Biochemist: A methionine lies among the hydrophobic side chains at this site on a PIN domain-containing protein from Moraxella, with polar residues around them.

The target is: MNKSCFFDSNILIYAMSDDYPKNQIAQELLNTHHVVISTQVINEFCNVMIKKRYVDFDKLTYIISAFANDYDILTVDTKLAIHALNIKAKYHYSYWDSLMIACALQSNTPILYSEDMHHNHIIENKLTIINPFYKENP

The starting minibinder is: MDEYLEAIEELKARLEVLYRRAKKRSSSNPDPSDDEEILKKIRLLTIVLIIFYFRVKDNPDPDEDAVARQLEYLESQVDELAA

This is the structural model for those sequences.
């Protein structure tokens, strides 16, 4: 049974990229977990794909529909935005990163995979932030 | 580069066959959980191939070693699903 984990948008973007070896690492994570993301992740993914012109719009619609079919997607609402402000005040992440953390906490997933946050940071004794690309020795 | 684009299209065609087979098995199976996991993997790999195709097609100065490495990797992933 695959473990449910929350994924930052950068993991999805790497999985779709040619950026070796991060693309393969990201793909393996998505294949071995029950994927949980938020509507923030969907919006950020769409923004990157449109801005970079990686696909045309009908292909992007197909891709987002496939995400909705295969992943658990948490809708960002006002309660989560307020929670993000509390996270930002306590842990000093940016607002957008704090919203990602708030969503991961709401989803009751034990791990948030993200490149852009502090690797191994434990939030509220419930959530561990993991950078899957972290190198232990230089 | 047309060679790489043709190879990507061939991998997409192989995935379509695998998708139809897994979908047929899933609809006739009282416990379809294994087939649904295979279908998820096929959909992700299809998305990766779609984006890879556009990036290869639209790149005027491709890094051929990187394209070849990505193609070999994706082919190995399709081969695993076919086994």
């Amino acid at each position: 049974m695959n473990k449910s984990c929350f994924f930052d948008s950068n993991i999805l973007i790497y999985a779709m990229s040619d950026d070796y070896p991060k693309n393969q690492i990201a793909q393996e994570l998505l294949n071995t977990h029950h994927v949980v993301i938020s509507t923030q992740v969907i919006n950020e993914f769409c923004n990157v794909m449109i801005k970079k012109r990686y696909v045309d719009f009908d292909k992007l619609t197909y891709i987002i529909s496939a995400f909705a079919n295969d992943y658990d997607i948490l809708t960002v609402d006002t309660k989560l935005a307020i929670h993000a402000l509390n996270i930002k005040a306590k842990y000093h992440y940016s607002y957008w990163d704090s919203l990602m953390i708030a969503c991961a906490l709401q989803s009751n997933t034990p791990i948030l995979y993200s490149e852009d946050m502090h690797h191994n940071h434990i939030i509220e004794n419930k959530l561990t932030i993991i950078n899957p690309f972290y190198k232990e020795n230089p | 580069m047309d060679e790489y684009l043709e190879a990507i299209e061939e991998l997409k065609a192989r995935l379509e066959v695998l998708y139809r087979r897994a979908k047929k098995r899933s609809s006739s199976n009282p416990d379809p959980s294994d087939d649904e996991e295979i279908l998820k993997k096929i959909r992700l790999l299809t998305i990766v191939l779609i984006i890879f195709y556009f990036r290869v097609k639209d790149n005027p100065d491709p890094d051929e070693d990187a394209v070849a490495r990505q193609l070999e990797y994706l082919e190995s992933q399709v081969d695993e699903l076919a086994a």

How do they meet?

Structural biologist: The binder's second helix lays Leu44, Ile47 and Ile51 against that methionine, target Met16. Binder Arg43 and Arg55 form salt bridges with target Asp70 and Asp18, and the third helix adds contacts through Gln70 and Tyr73. Structures and outcomes here are computed, not measured, with each effect resting on a model's rating of the interface.

Biochemist: Each trial makes replacements in the parent, the best binder so far. What happens with Tyr4Leu, Asp35Asn and Phe54His?

Structural biologist: The design scores level with the parent, which stays. Binder His54 gives up phenylalanine's contact with target Lys59 but hydrogen-bonds to the backbone of target Arg53. The other two positions make no lasting contact.

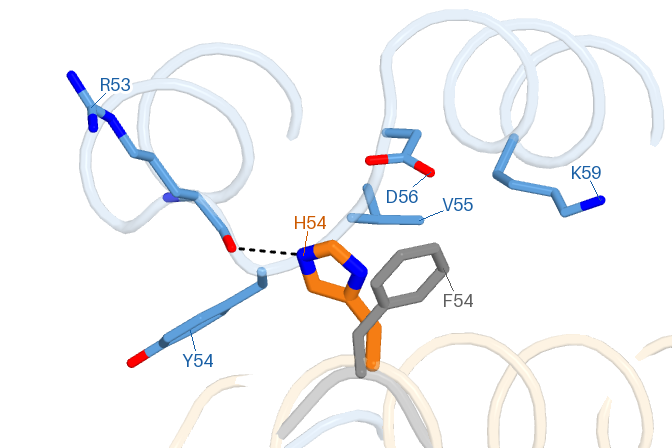
Phe54His near target Arg53, Val55 and Lys59, with the old side chain gray, the new one orange and target residues blue. The close-ups each come from a single predicted structure, whose polar contacts are dashed; a bond that most other predictions lack is treated as absent in the text.

Biochemist: And Lys40Tyr, Phe54Tyr and Arg55Lys?

Structural biologist: Predicted binding is essentially unchanged, so none is kept. The new tyrosines at 40 and 54 hydrogen-bond to target Tyr71 and Asp56, respectively, and binder Lys55 preserves the bridge to target Asp18. The added bonds bring no net gain.

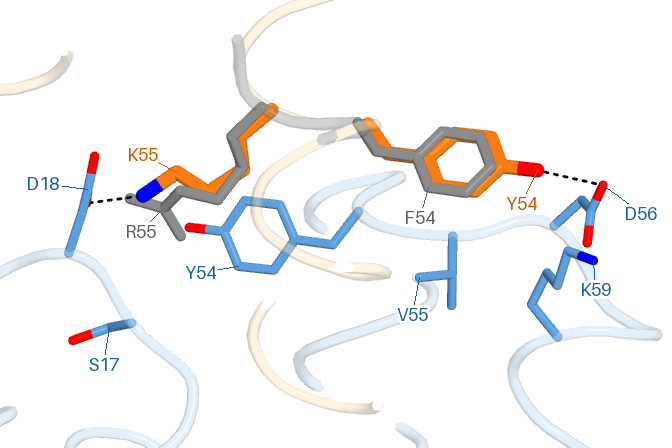
Phe54Tyr and Arg55Lys beside target Asp18, Tyr54 and Asp56.

Biochemist: What about Ile51Tyr, Gln70Phe and Leu74Val?

Structural biologist: These come out far behind in the prediction. Binder Tyr51 still meets target Met16 but loses Val55 and Ile63, so the ring may be too bulky there. Binder Phe70 cannot make glutamine's hydrogen bond to target Asn23.

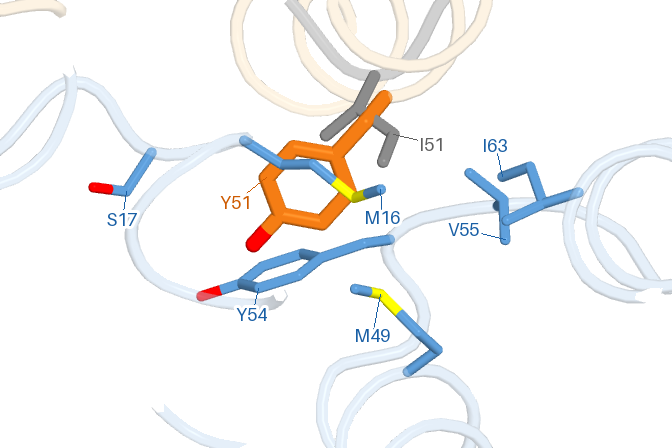
Ile51Tyr among target Met16, Met49, Val55 and Ile63.

Biochemist: How do Ile51Val, Phe54His and Asp65Ala fare?

Structural biologist: They are predicted to improve binding, and this design becomes the parent. The smaller Val51 keeps target Met16 and Val55, trading Ile63 for Met49 and Tyr54. Binder His54 again bonds to the backbone of target Arg53, while Ala65 has no stable partner. Since His54 appeared earlier without a gain, valine's fit is a plausible cause, though it is not isolated.

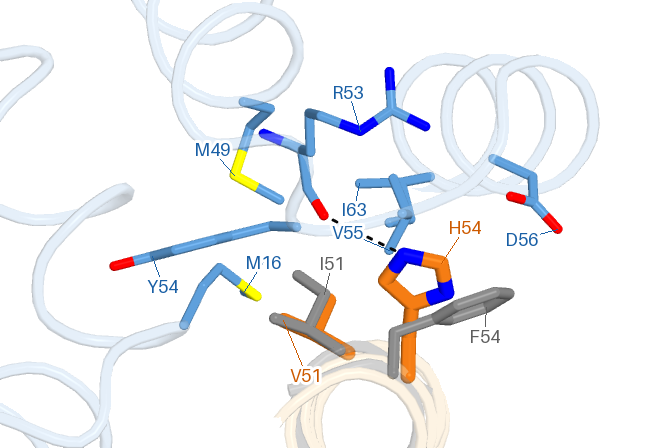
Ile51Val and Phe54His with target Met16, Met49, Arg53 and Val55.

Biochemist: What follows from Lys40His, Val48Ser and Ile50Tyr?

Structural biologist: The design scores far below the parent, and the model cannot place it reliably. In the parent, Val48 rests on target Met16 and Gln27, and Ile50 on Lys59 and Tyr62. Serine may remove useful hydrophobic contact, but without a trustworthy structure that is a guess.

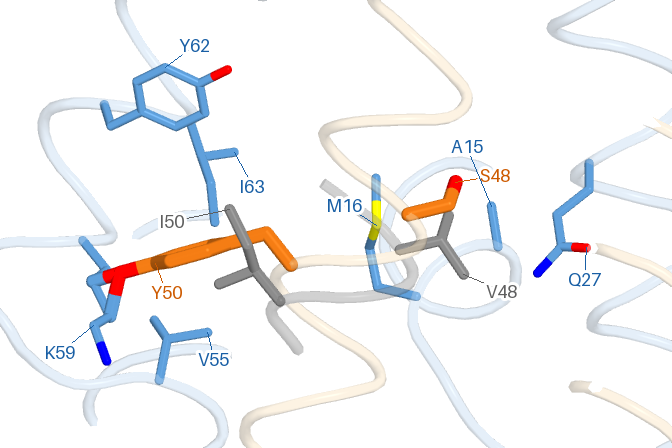
Ile50Tyr and Val48Ser with target Met16, Gln27, Lys59 and Tyr62.

Biochemist: And Lys40Gln, Arg69Asn and Tyr73Phe?

Structural biologist: Together they are predicted to destabilize the complex. The short Asn69 only grazes target Tyr20, which arginine lay against. Binder Gln40 and Phe73 retain their partners, but Gln70 shifts its hydrogen bond from target Asn23 to Gln24. The third helix may be less well seated.

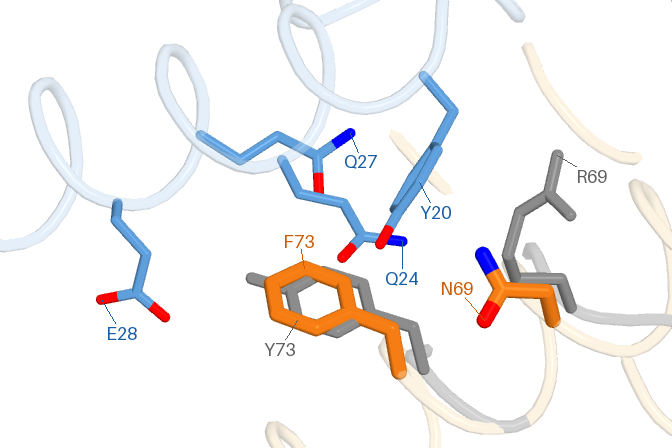
Tyr73Phe and Arg69Asn near target Tyr20, Gln24 and Gln27.

Biochemist: What do Val48Asn, Ile50Val and Tyr73Gln do?

Structural biologist: They are predicted to impair binding severely. Polar Asn48 hardly reaches target Met16, Val50 loses target Tyr62, and Gln73 leaves target Gln24 for Tyr20. As with serine at 48, lost nonpolar packing is a possible explanation.

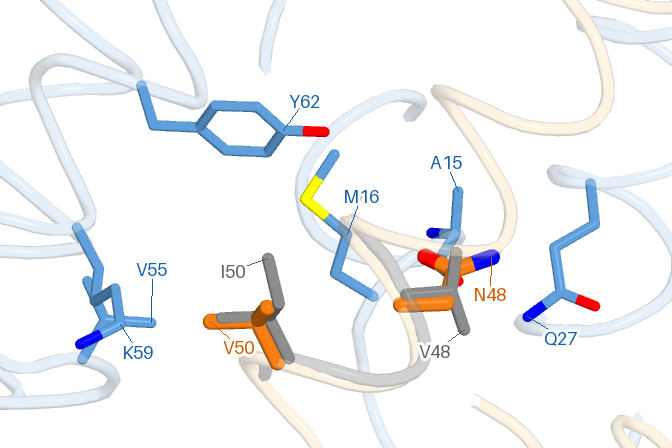
Val48Asn and Ile50Val facing target Met16, Gln27, Lys59 and Tyr62.

Biochemist: What of Lys41His, Arg43Pro and Arg55Lys?

Structural biologist: This set scores far below the parent. Binder Pro43 loses the salt bridge to target Asp70, and proline, lacking a backbone NH, tends to disrupt helices. It is the likeliest cause, since Lys55 keeps its own bridge and His41 gains a hydrogen bond to the backbone of target Asn31.

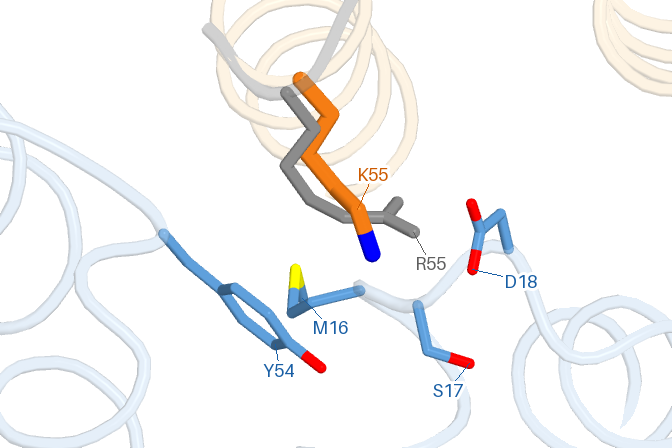
Arg55Lys beside target Asp18 and Tyr54.

Biochemist: And Glu37Arg, Arg43Tyr and Val51Pro?

Structural biologist: The prediction puts them far behind. Binder Tyr43 touches target Asp70 but has no charge to pair with it. Pro51 loses target Met49 and may strain the main binding helix, while Arg37 finds no regular partner.

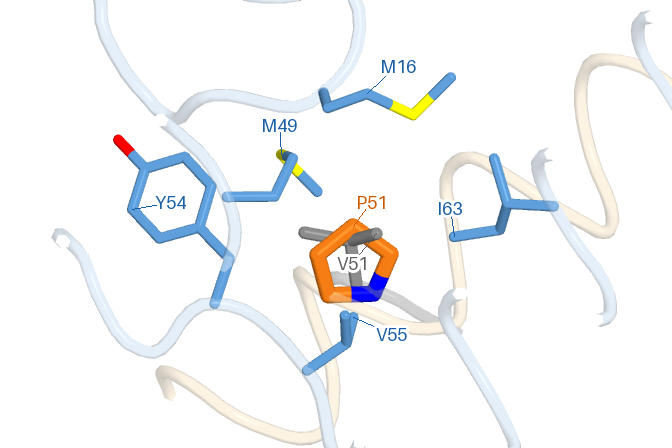
Val51Pro among target Met16, Met49, Tyr54 and Val55.

Biochemist: How about Lys41His, Leu44Phe and Tyr73Leu?

Structural biologist: The result scores below the parent. Binder Phe44 spreads from target Leu30 onto Ala15, Gln27 and Asn31, His41 meets target Asn31, and Leu73 touches target Tyr20 and Gln24. Binder Val48 loses target Gln27, but the contacts do not clearly explain the decline.

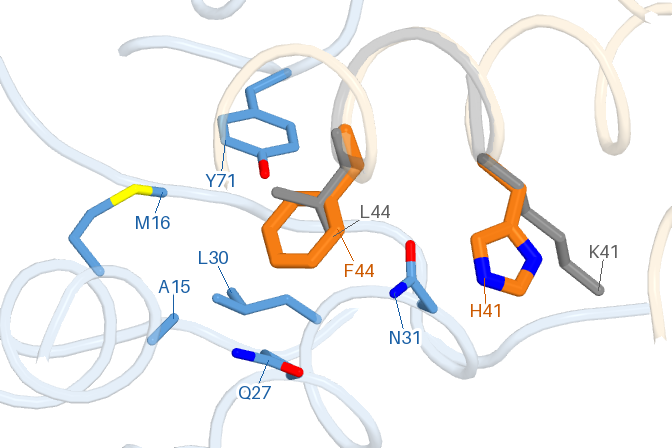
Leu44Phe and Lys41His near target Gln27, Leu30 and Asn31.

Biochemist: What comes of Leu44Asn, Arg55Lys and Gln70Ile?

Structural biologist: They are predicted to destabilize the complex greatly. Binder Asn44 swaps hydrophobic contact with target Leu30 for hydrogen bonds to Asn31 and Tyr71, perhaps a poor trade, since an amide must shed water to make them. Binder Ile70 loses the bond to target Asn23, while Lys55 still pairs with target Asp18.

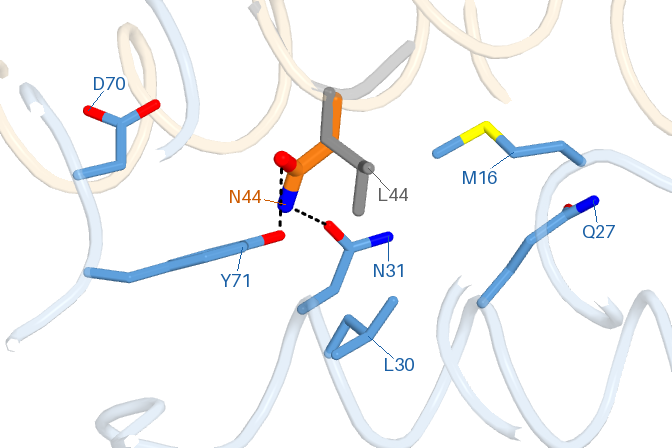
Leu44Asn beside target Leu30, Asn31 and Tyr71.

Biochemist: And Asp31Glu, His54Tyr and Asp58Asn?

Structural biologist: The design scores about even with the parent, which is retained. Binder Tyr54 lies along target residues Arg53 through Asp56 without histidine's backbone hydrogen bond, suggesting that bond is dispensable. The other two make no sustained contact.

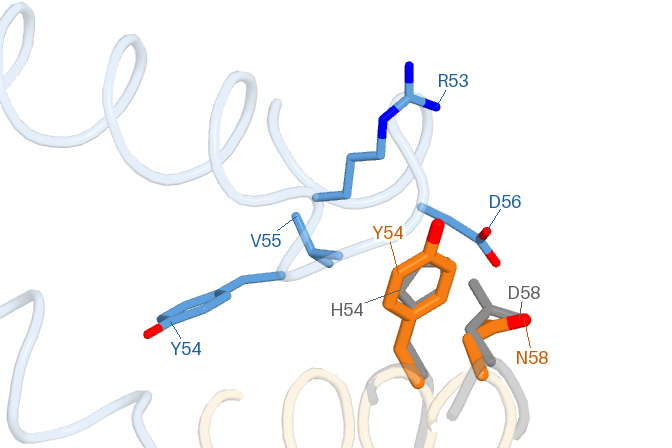
His54Tyr against target Arg53, Tyr54, Val55 and Asp56.

Biochemist: What happens with Glu10Ala, Gln70Ala and Tyr73His?

Structural biologist: The prediction is that they impair binding. Binder His73 still meets target Gln24, but Ala70 cannot bond to target Asn23, and binder Arg69 comes off target Tyr20. Position 10 is outside the interface, so a looser third helix is a reasonable reading.

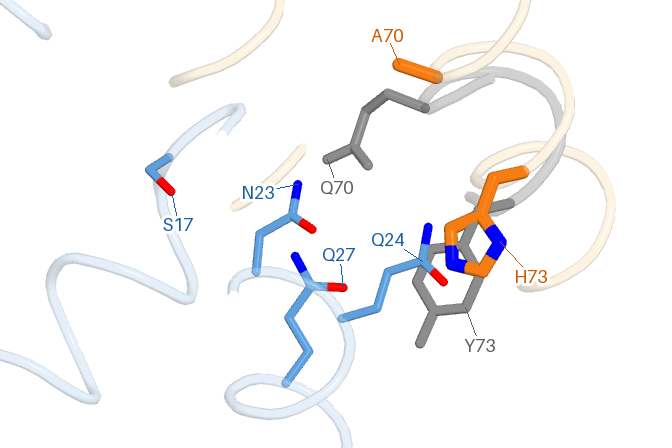
Tyr73His and Gln70Ala near target Asn23, Gln24 and Gln27.

Biochemist: And Lys41Leu, Leu44Val and Val51Ala?

Structural biologist: They come out far behind in the prediction, and the binder docks differently. Its Val44 moves from target Leu30 to the patch around Tyr62, and its Ala51 from target Met16 to Asp70 and Tyr71. Shrinking both hydrophobic side chains may leave too little to hold the original arrangement.

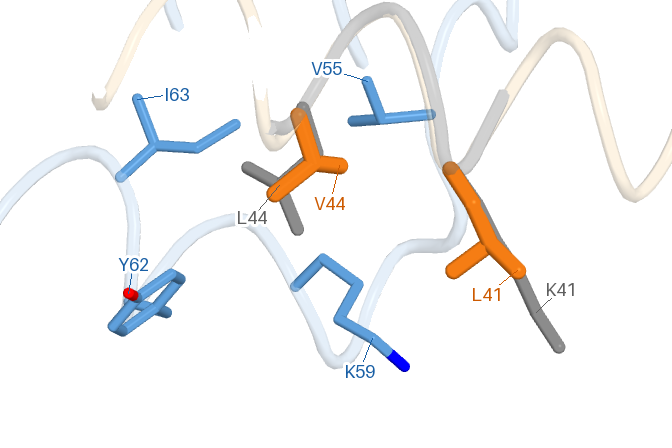
Leu44Val and Lys41Leu near target Lys59, Tyr62 and Ile63, with the old binder laid onto the new pose.

Biochemist: What about Ile47Ser, Ile50Tyr and Pro62Phe?

Structural biologist: These are predicted to stabilize the complex, giving a new parent. Binder Ser47 keeps target Met16 and Ile63, Tyr50 keeps target Lys59 and Tyr62, and Phe62, in a loop, makes no lasting contact. Binder Arg43 now reaches target Ala66, and Thr46 target Tyr62, so the smaller serine may let the helix settle differently. No single replacement can take the credit, but Tyr50, also present in the design that could not be placed, is evidently tolerated here.

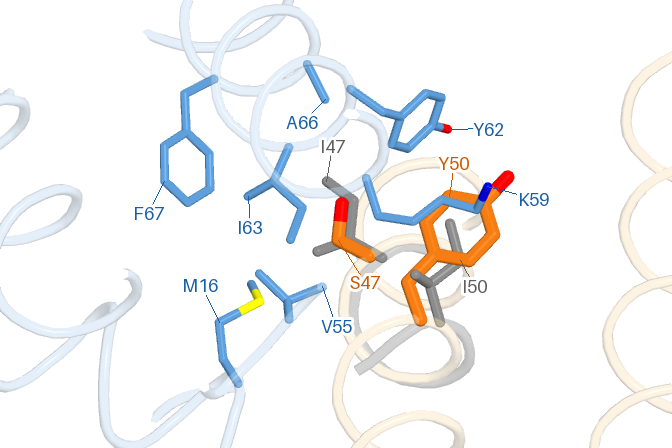
Ile47Ser and Ile50Tyr with target Met16, Lys59, Tyr62 and Ile63.

Biochemist: And Ser28Ala, Phe52Tyr and Gln77Lys?

Structural biologist: Predicted binding hardly moves, and the parent stays. Two previously unengaged positions find partners: Tyr52 hydrogen-bonds to the backbone of target Ser17, and Lys77 pairs with target Glu28. Possibly offsetting that, binder Val48 loses target Met16 and binder Asp58 nears the like-charged target Asp56.

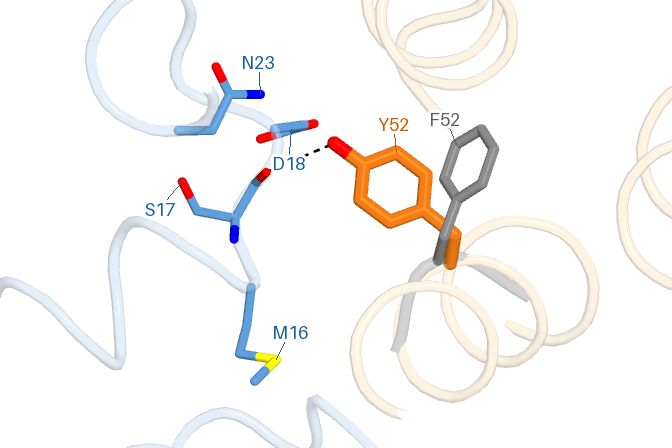
Phe52Tyr near target Ser17 and Asp18.

Biochemist: Which design is best overall?

Structural biologist: The one carrying Ile47Ser, Ile50Tyr, Ile51Val, Phe54His, Pro62Phe and Asp65Ala. It scores above the start, and its interface is predicted with confidence.

Its sequence is: MDEYLEAIEELKARLEVLYRRAKKRSSSNPDPSDDEEILKKIRLLTSVLYVFYHRVKDNPDFDEAAVARQLEYLESQVDELAA

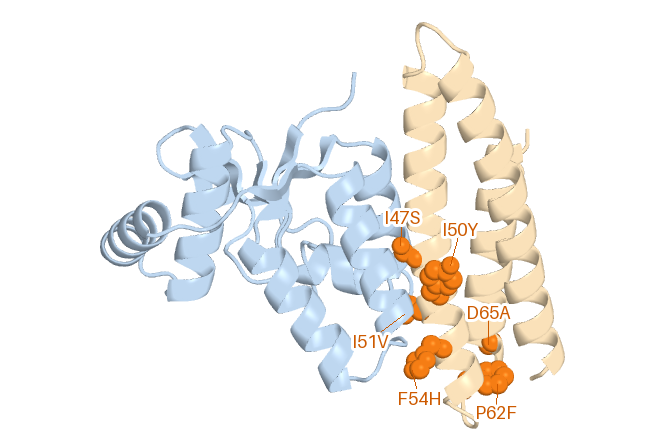
The final complex, with the target pale blue, the binder pale orange and side chains that differ from the start as orange spheres.

Biochemist: So what does this target want from a binder?

Structural biologist: The predictions favor a helix with modest hydrophobic side chains: Val48 and Val51 over target Met16, and Leu44 on target Leu30. Position 47 accepts serine, position 50 takes isoleucine or tyrosine against target Lys59 and Tyr62, and position 54 tolerates phenylalanine, histidine or tyrosine. They also favor positive charges at 43 and 55, opposite target Asp70 and Asp18. On the third helix, the preferred set is Arg69, Gln70 and Tyr73, facing target Tyr20, Asn23 and Gln24.

Because replacements came in groups, the cautions are inferences: avoid proline in the binding helix, polar residues at 44 or 48, a large ring at 51, and shrinking 44 and 51 together. Extra hydrogen bonds around the edge do not reliably improve predicted binding.